Student: The target is a bacterial DUF1801 domain-containing protein: MTKASDHDAYIAAAPEDLRPLLENLRAQLSRTLVDAEEIIAYNMPGFRIGKTIVAGYAAFTKQCGIYVSPGSISSLAGDIAEAGLKATKTGVTFSPSNPIPDELIEKLAQASRNDHFASSGSTLSKRRR

The starting minibinder is: ESIKELLKIIEKYLKKKKGEERIYAIMIYYNLKDLYEEFESDDEDFYKDIKEFLEKFKEELKQ

In silico complex, binder last:
């Protein structure tokens, strides 16, 4: 029985086939995003550094998603395509039959961290209000 | 409510949110919208998953 009410509980409630992928994703995100705190917002688990949510993930019935900054997706579009994965503007979808490589998780997480914490830069968003 | 209607309602709720949580909520919104519109799947459960997520997301944004 999984006891945790956070990411542990989220993964334990996910479809059994997805749990190993989610556990690996969580571990790689935690290792890459030093000083990150685990949070859940809007029923989506995420990793927060300070007040910035740098990465999130989700489980669906047959697939998972990792969600990062749009700049991360665009800058790594080649790596995503090379891995045989499809992306949206803020996420990459993967599954047991089409898994996400560990090194791509690390690159996405690092790029998202860099995008949020680029030196002196404020991230401009058209809908920040 | 259809997925399209849910997305429209969520967009309205997002305009009322402020600060850091609005940014994360906007990210979630676009990811689900893009999944619905662009990530083609033959699997009925895929679109059911999107709709169920959006229904819960809408209710949490309401608060």

All structures and effects here are computed predictions, untested by experiment.

Which way is p.Lys18Ile + p.Asp43Trp predicted to shift affinity? In the binder's loops, Lys18 has no steady partner, while Asp43 forms a salt bridge with target Lys62.

Tutor: Sharply downward, by prediction. No reliable binding arrangement emerges. Losing the charge pair may matter, but neither substitution is isolated.

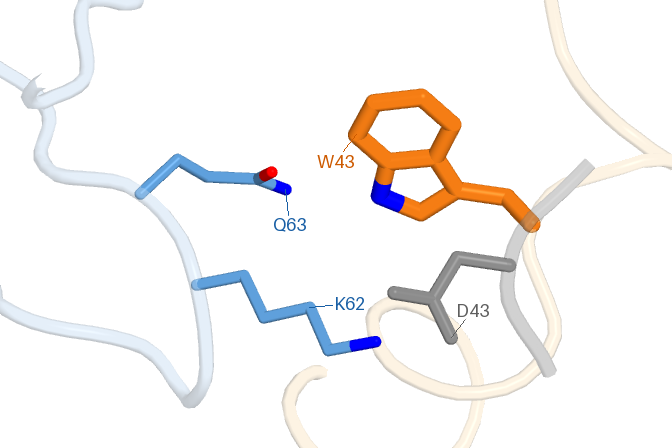
p.Asp43Trp, overlaid on the earlier pose near target Lys62 and Gln63, with the old side chain gray, the new orange and target residues blue. In every panel, a dashed line is a polar contact in that particular model; the text goes by what most predictions agree on, which may be fewer bonds.

Student: Does p.Asp49Asn + p.Glu60Tyr improve on the template, our best design so far? In binder helix 3, Asp49 touches target Phe60 and hydrogen-bonds to Thr61; binder Glu60 meets target Tyr42.

Tutor: No, predicted binding declines steeply, leaving no dependable pose. Asparagine may accept those hydrogen bonds less well, though the bulky tyrosine could also interfere.

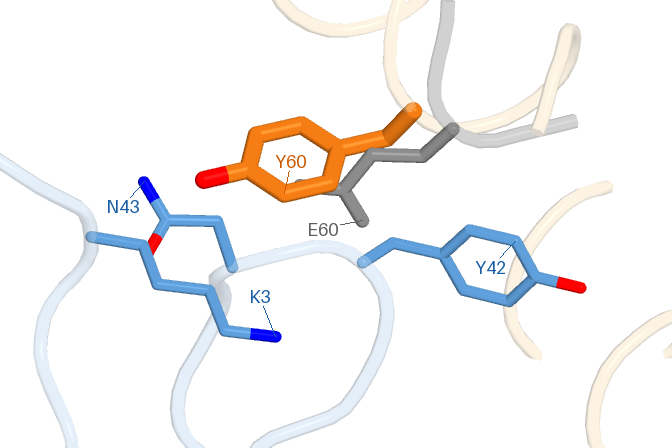
p.Glu60Tyr near target Lys3, Tyr42 and Asn43.

Student: Would p.Phe57Leu be expected to mature affinity? This helix 3 phenylalanine rests against target Tyr42.

Tutor: Yes, predicted affinity matures, making this mutant the template. Leucine keeps that contact, while binder Tyr24 and Phe53 gain target Gly56 and Ala58, respectively. Perhaps the smaller side chain lets the helices settle closer.

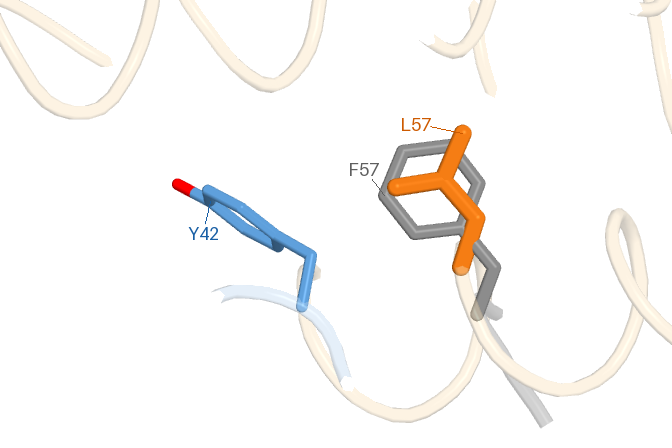
p.Phe57Leu beside target Tyr42.

Student: Predict the direction for p.Asp45Asn + p.Lys56Tyr in helix 3. Binder Asp45 touches target Thr61 and pairs with Lys62; binder Lys56 grazes target Asn43.

Tutor: Neither direction; modelled affinity is about unchanged, so the template stays. Tyrosine meets target Met1 and Asn43, possibly offsetting the lost salt bridge.

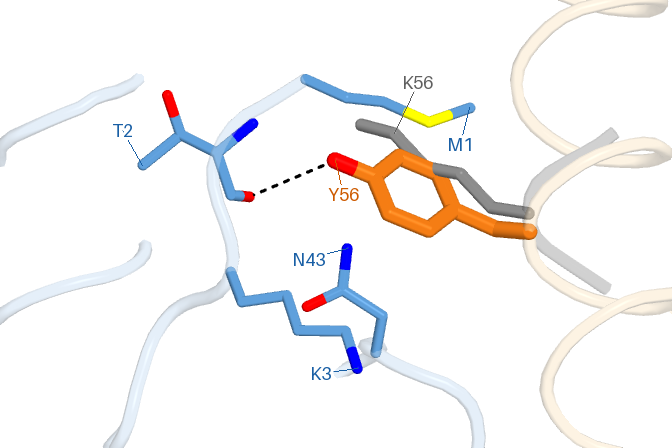
p.Lys56Tyr near target Met1 and Asn43.

Student: Is predicted binding better with p.Arg22Lys + p.Tyr24Phe in helix 2? The arginine brushes target Tyr42; the tyrosine contacts target Ala41, Ile53 and Gly56 and hydrogen-bonds to Pro45's backbone.

Tutor: Yes, modelled binding improves, and both carry forward. Lysine still only brushes its neighbor. Phenylalanine loses the hydrogen bond but adds target Met44 and Tyr67, suggesting this largely nonpolar patch prefers a ring without a hydroxyl.

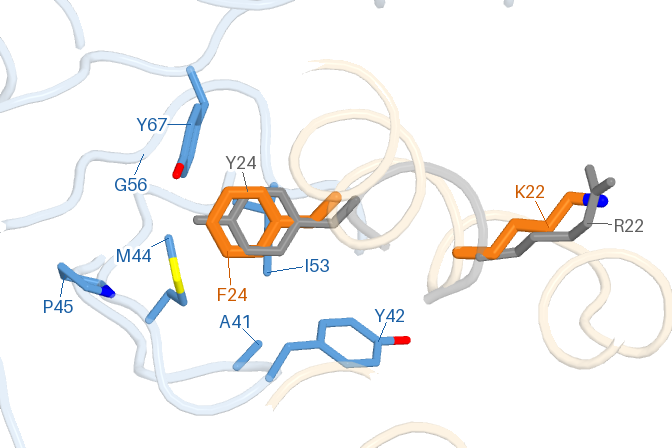
p.Arg22Lys + p.Tyr24Phe with target Tyr42, Met44, Ile53 and Tyr67.

Student: Does p.Phe24Leu + p.Asp49Met mature computed affinity? Binder Phe24 fills that patch, and Asp49 hydrogen-bonds to target Thr61.

Tutor: No, expected affinity erodes severely, with no convincing placement. Leucine may underfill the patch, and methionine cannot replace aspartate's hydrogen bonds; either could be responsible.

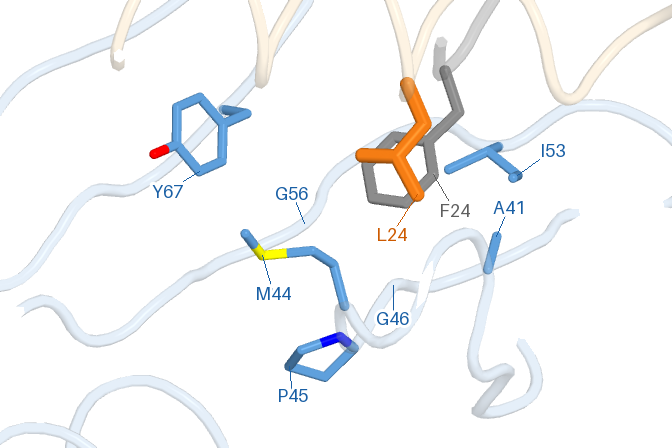
p.Phe24Leu among target Ala41, Met44, Ile53 and Tyr67.

Student: Where does p.Leu35Thr take predicted affinity? This helix 2 leucine lies against target Phe60 and Thr88.

Tutor: Downward; it likely drops. Threonine only skims Thr88, and both it and binder Leu32 lose target Phe60. It is probably too short.

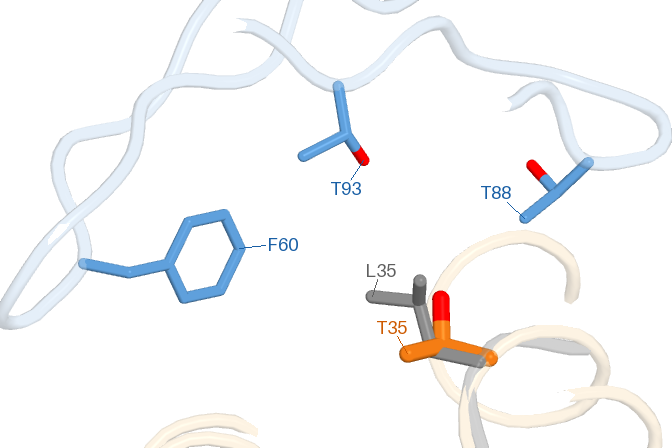
p.Leu35Thr near target Phe60 and Thr88.

Student: Does p.Leu35Lys, replacing the same leucine, improve modelled binding?

Tutor: No, predicted binding is on a par, so leucine stays. Lysine reaches target Phe60 and hydrogen-bonds to Gln63; its long hydrocarbon stem plausibly stands in for leucine.

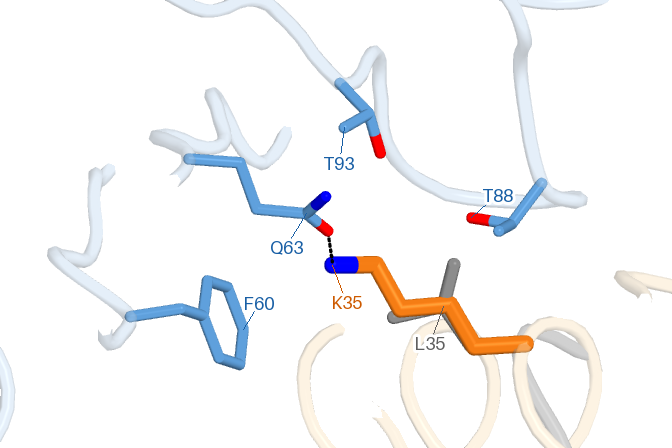
p.Leu35Lys near target Phe60 and Gln63.

Student: Would p.Tyr30Glu + p.Lys56Val count as maturation? Binder Tyr30, in helix 2, grazes target Lys89 and Thr90; binder Lys56 grazes target Asn43.

Tutor: Yes, computed affinity matures, and both join the template. Valine nestles against target Met1 and Asn43, while glutamate stays peripheral. Added packing or attraction to target Lys89 could explain it.

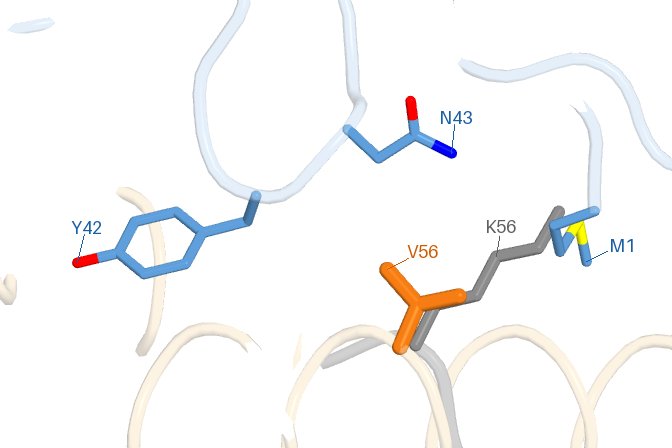
p.Lys56Val near target Met1, Tyr42 and Asn43.

Student: Which direction for p.Leu35Met + p.Ser41Asn + p.Phe53Ile? The leucine touches target Phe60 and Thr88, the loop serine nothing consistently, and the helix 3 phenylalanine target Met1, Met44, Ala58 and Phe60.

Tutor: Neither; expected affinity holds, and the template stays. Methionine keeps target Phe60, isoleucine keeps Met44 and Phe60, and asparagine finds no partner. The retained hydrophobic contacts may suffice.

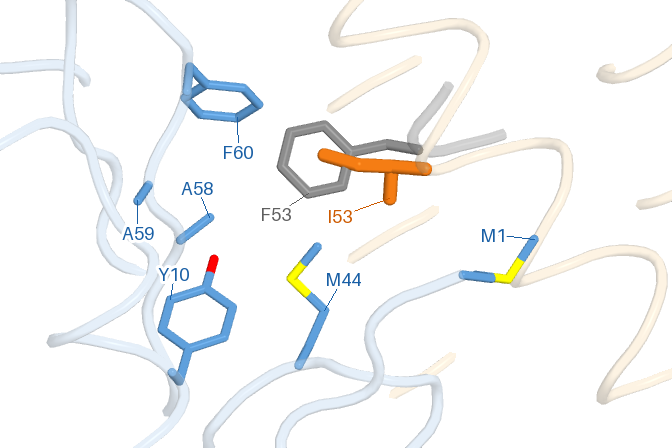
p.Phe53Ile among target Met1, Met44, Ala58 and Phe60.

Student: Against the template, does p.Leu32Asn improve predicted binding? This helix 2 leucine leans on target Phe60.

Tutor: No, predicted binding declines greatly. Asparagine hardly reaches target Phe60 and Tyr67, and the binder's loop loses packing against target Lys86 and Lys62. A polar group lacking a partner is probably costly here.

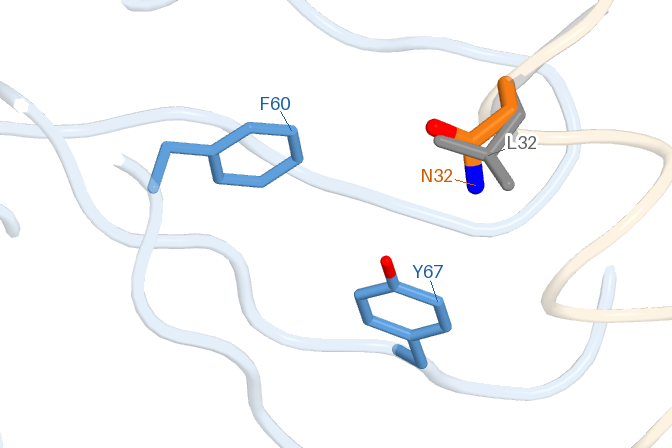
p.Leu32Asn beside target Phe60 and Tyr67.

Student: Is p.Leu35Met + p.Asp43Glu + p.Glu60His expected to be affinity-maturing? The leucine contacts target Phe60 and Thr88, the aspartate Lys62, and the glutamate Tyr42.

Tutor: No, modelled affinity erodes badly. Methionine and histidine keep their aromatic partners, but binder Glu43 loses target Lys62 despite its unchanged charge. Loop geometry may demand the shorter acid, though the substitutions aren't separated.

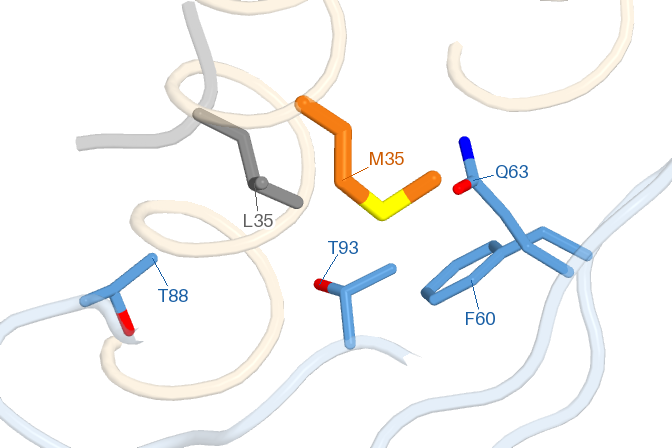
p.Leu35Met near target Phe60, Gln63 and Thr88.

Student: Predict the shift for p.Phe24Tyr + p.Glu30Pro + p.Val56Leu. The phenylalanine contacts target Ala41, Met44, Ile53 and Gly56, the glutamate skims Lys89 and Thr90, and the valine meets Met1 and Asn43.

Tutor: Downward; computed affinity plunges. Tyrosine trades target Met44 and Gly56 for Tyr42, while leucine keeps valine's partners. Proline may distort helix 2, and the restored hydroxyl may add to the cost.

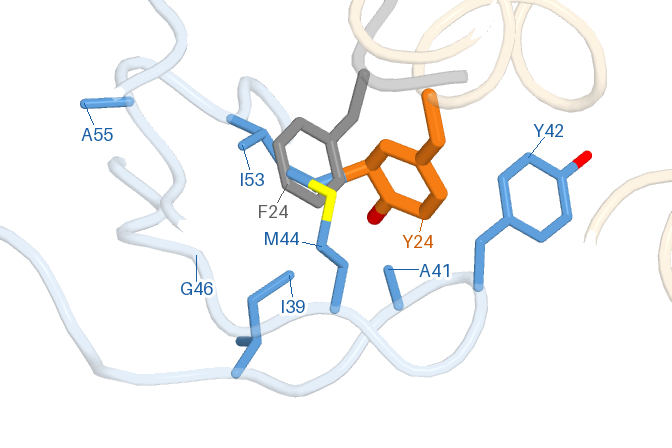
p.Phe24Tyr among target Ala41, Tyr42, Met44 and Ile53.

Student: Does p.Glu20Asp + p.Glu21Thr + p.Asn31Ser improve modelled binding? Binder loop residue Glu20 touches target Lys51. In helix 2, Glu21 makes a backbone hydrogen bond with target Tyr42, and binder Asn31 touches target Tyr67 and hydrogen-bonds to Thr88 and Thr90.

Tutor: Yes, predicted binding improves, and all three carry forward. Aspartate and serine largely preserve the old contacts. Threonine hydrogen-bonds to target Tyr42 and sits against it and Ile53, a plausible but unisolated source of the gain.

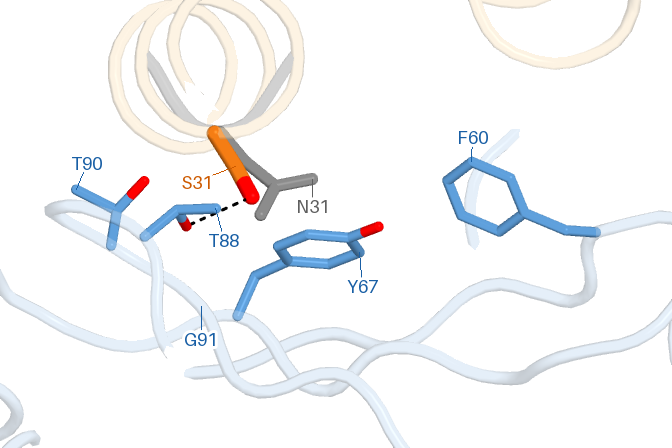
p.Asn31Ser near target Tyr67, Thr88 and Thr90.

Student: Would p.Leu32Asn + p.Asp45Glu + p.Phe53Ile mature predicted affinity? The leucine meets target Phe60, the aspartate Thr61 and Lys62, and the phenylalanine Met1, Met44, Ala58 and Phe60.

Tutor: No, expected affinity stays flat, and none is kept. Glutamate retains only target Thr61, and isoleucine Met44 and Phe60. Asparagine now hydrogen-bonds to target Tyr67, which may explain why it is tolerated in this setting.

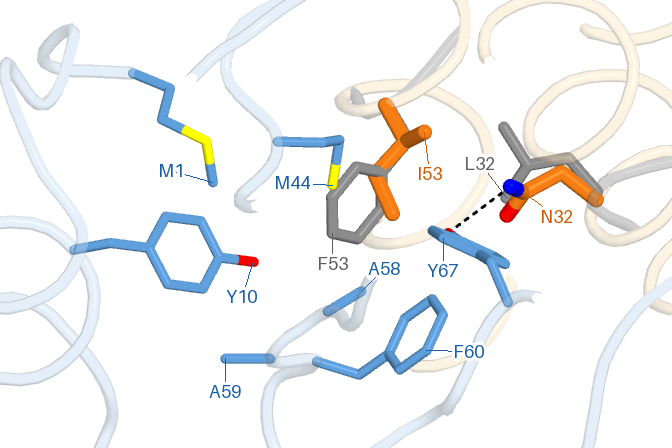
p.Leu32Asn + p.Phe53Ile with target Met44, Phe60 and Tyr67.

Student: Which way does p.Lys4Asp + p.Asp45Glu move computed affinity? Binder Lys4, in helix 1, has no regular target partner; Asp45 engages target Thr61 and Lys62.

Tutor: Neither way; it is likely unchanged, and the template stands. Glutamate preserves both interactions, suggesting either acid fits, and binder Asp4 remains unengaged.

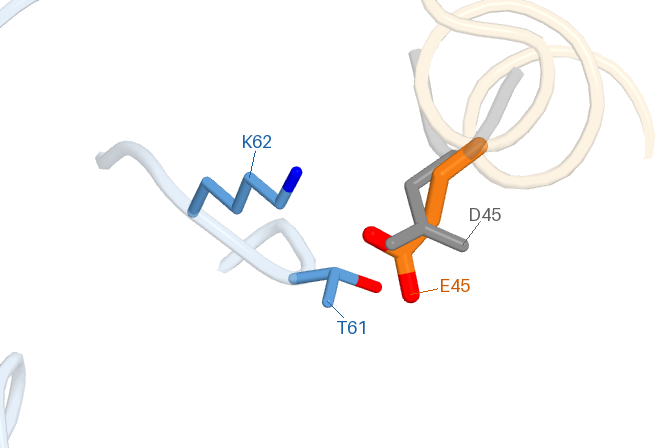
p.Asp45Glu beside target Thr61 and Lys62.

Student: Is p.Ile28Val + p.Phe46His + p.Asp49Leu predicted to improve binding? The helix 2 isoleucine touches target Tyr42 and Met44. In helix 3, the phenylalanine brushes target Gln63, and the aspartate holds Phe60 and Thr61.

Tutor: No, computed binding falls sharply. Valine swaps target Tyr42 for Tyr67, and histidine stays marginal. Leucine keeps target Phe60 without hydrogen-bonding to Thr61, and the salt bridges to Lys62 vanish. Disrupting this polar network is a likely cause.

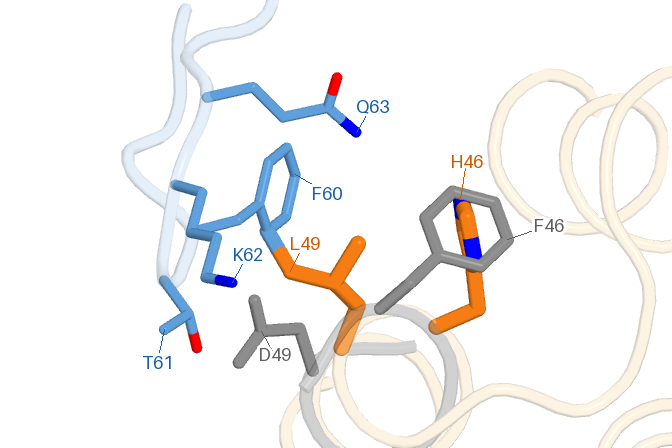
p.Phe46His + p.Asp49Leu near target Phe60, Thr61, Lys62 and Gln63.

Student: Which design is best overall?

Tutor: The one carrying p.Glu20Asp + p.Glu21Thr + p.Arg22Lys + p.Tyr24Phe + p.Tyr30Glu + p.Asn31Ser + p.Lys56Val + p.Phe57Leu, predicted to bind far better than the start: ESIKELLKIIEKYLKKKKGDTKIFAIMIYESLKDLYEEFESDDEDFYKDIKEFLEVLKEELKQ

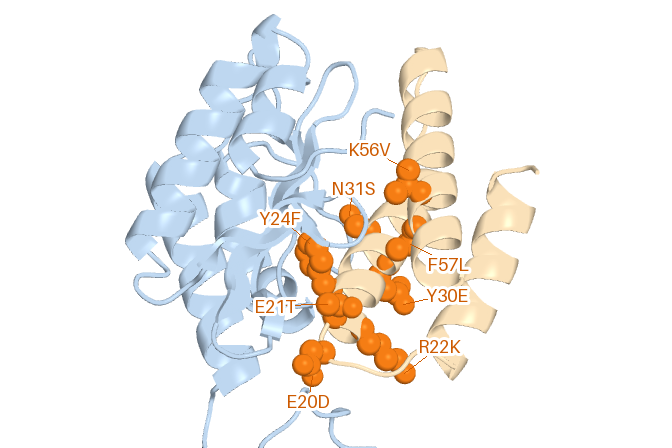
The final complex, with the target pale blue, the binder pale orange and substituted side chains as orange spheres.

Student: What does this target want from a binder?

Tutor: The predictions favor a hydrophobic face on helices 2 and 3: phenylalanine at 24 against target Ala41, Met44 and Ile53; leucine at 32 and a long side chain at 35 against target Phe60; a sizeable nonpolar residue at 53; and leucine at 57 against target Tyr42. Binder Thr21 and Val56 add packing, though each arrives with other substitutions.

They also favor polar anchors: aspartate at 49 for target Thr61, aspartate at 43 for target Lys62, and a small hydrogen-bonding residue at 31 for target Thr88. Every mutant replacing either aspartate fares far worse, albeit alongside other changes. They argue against threonine at 35, an unpartnered polar group at 32 and, less certainly, proline within helix 2 or losing the ring at 24.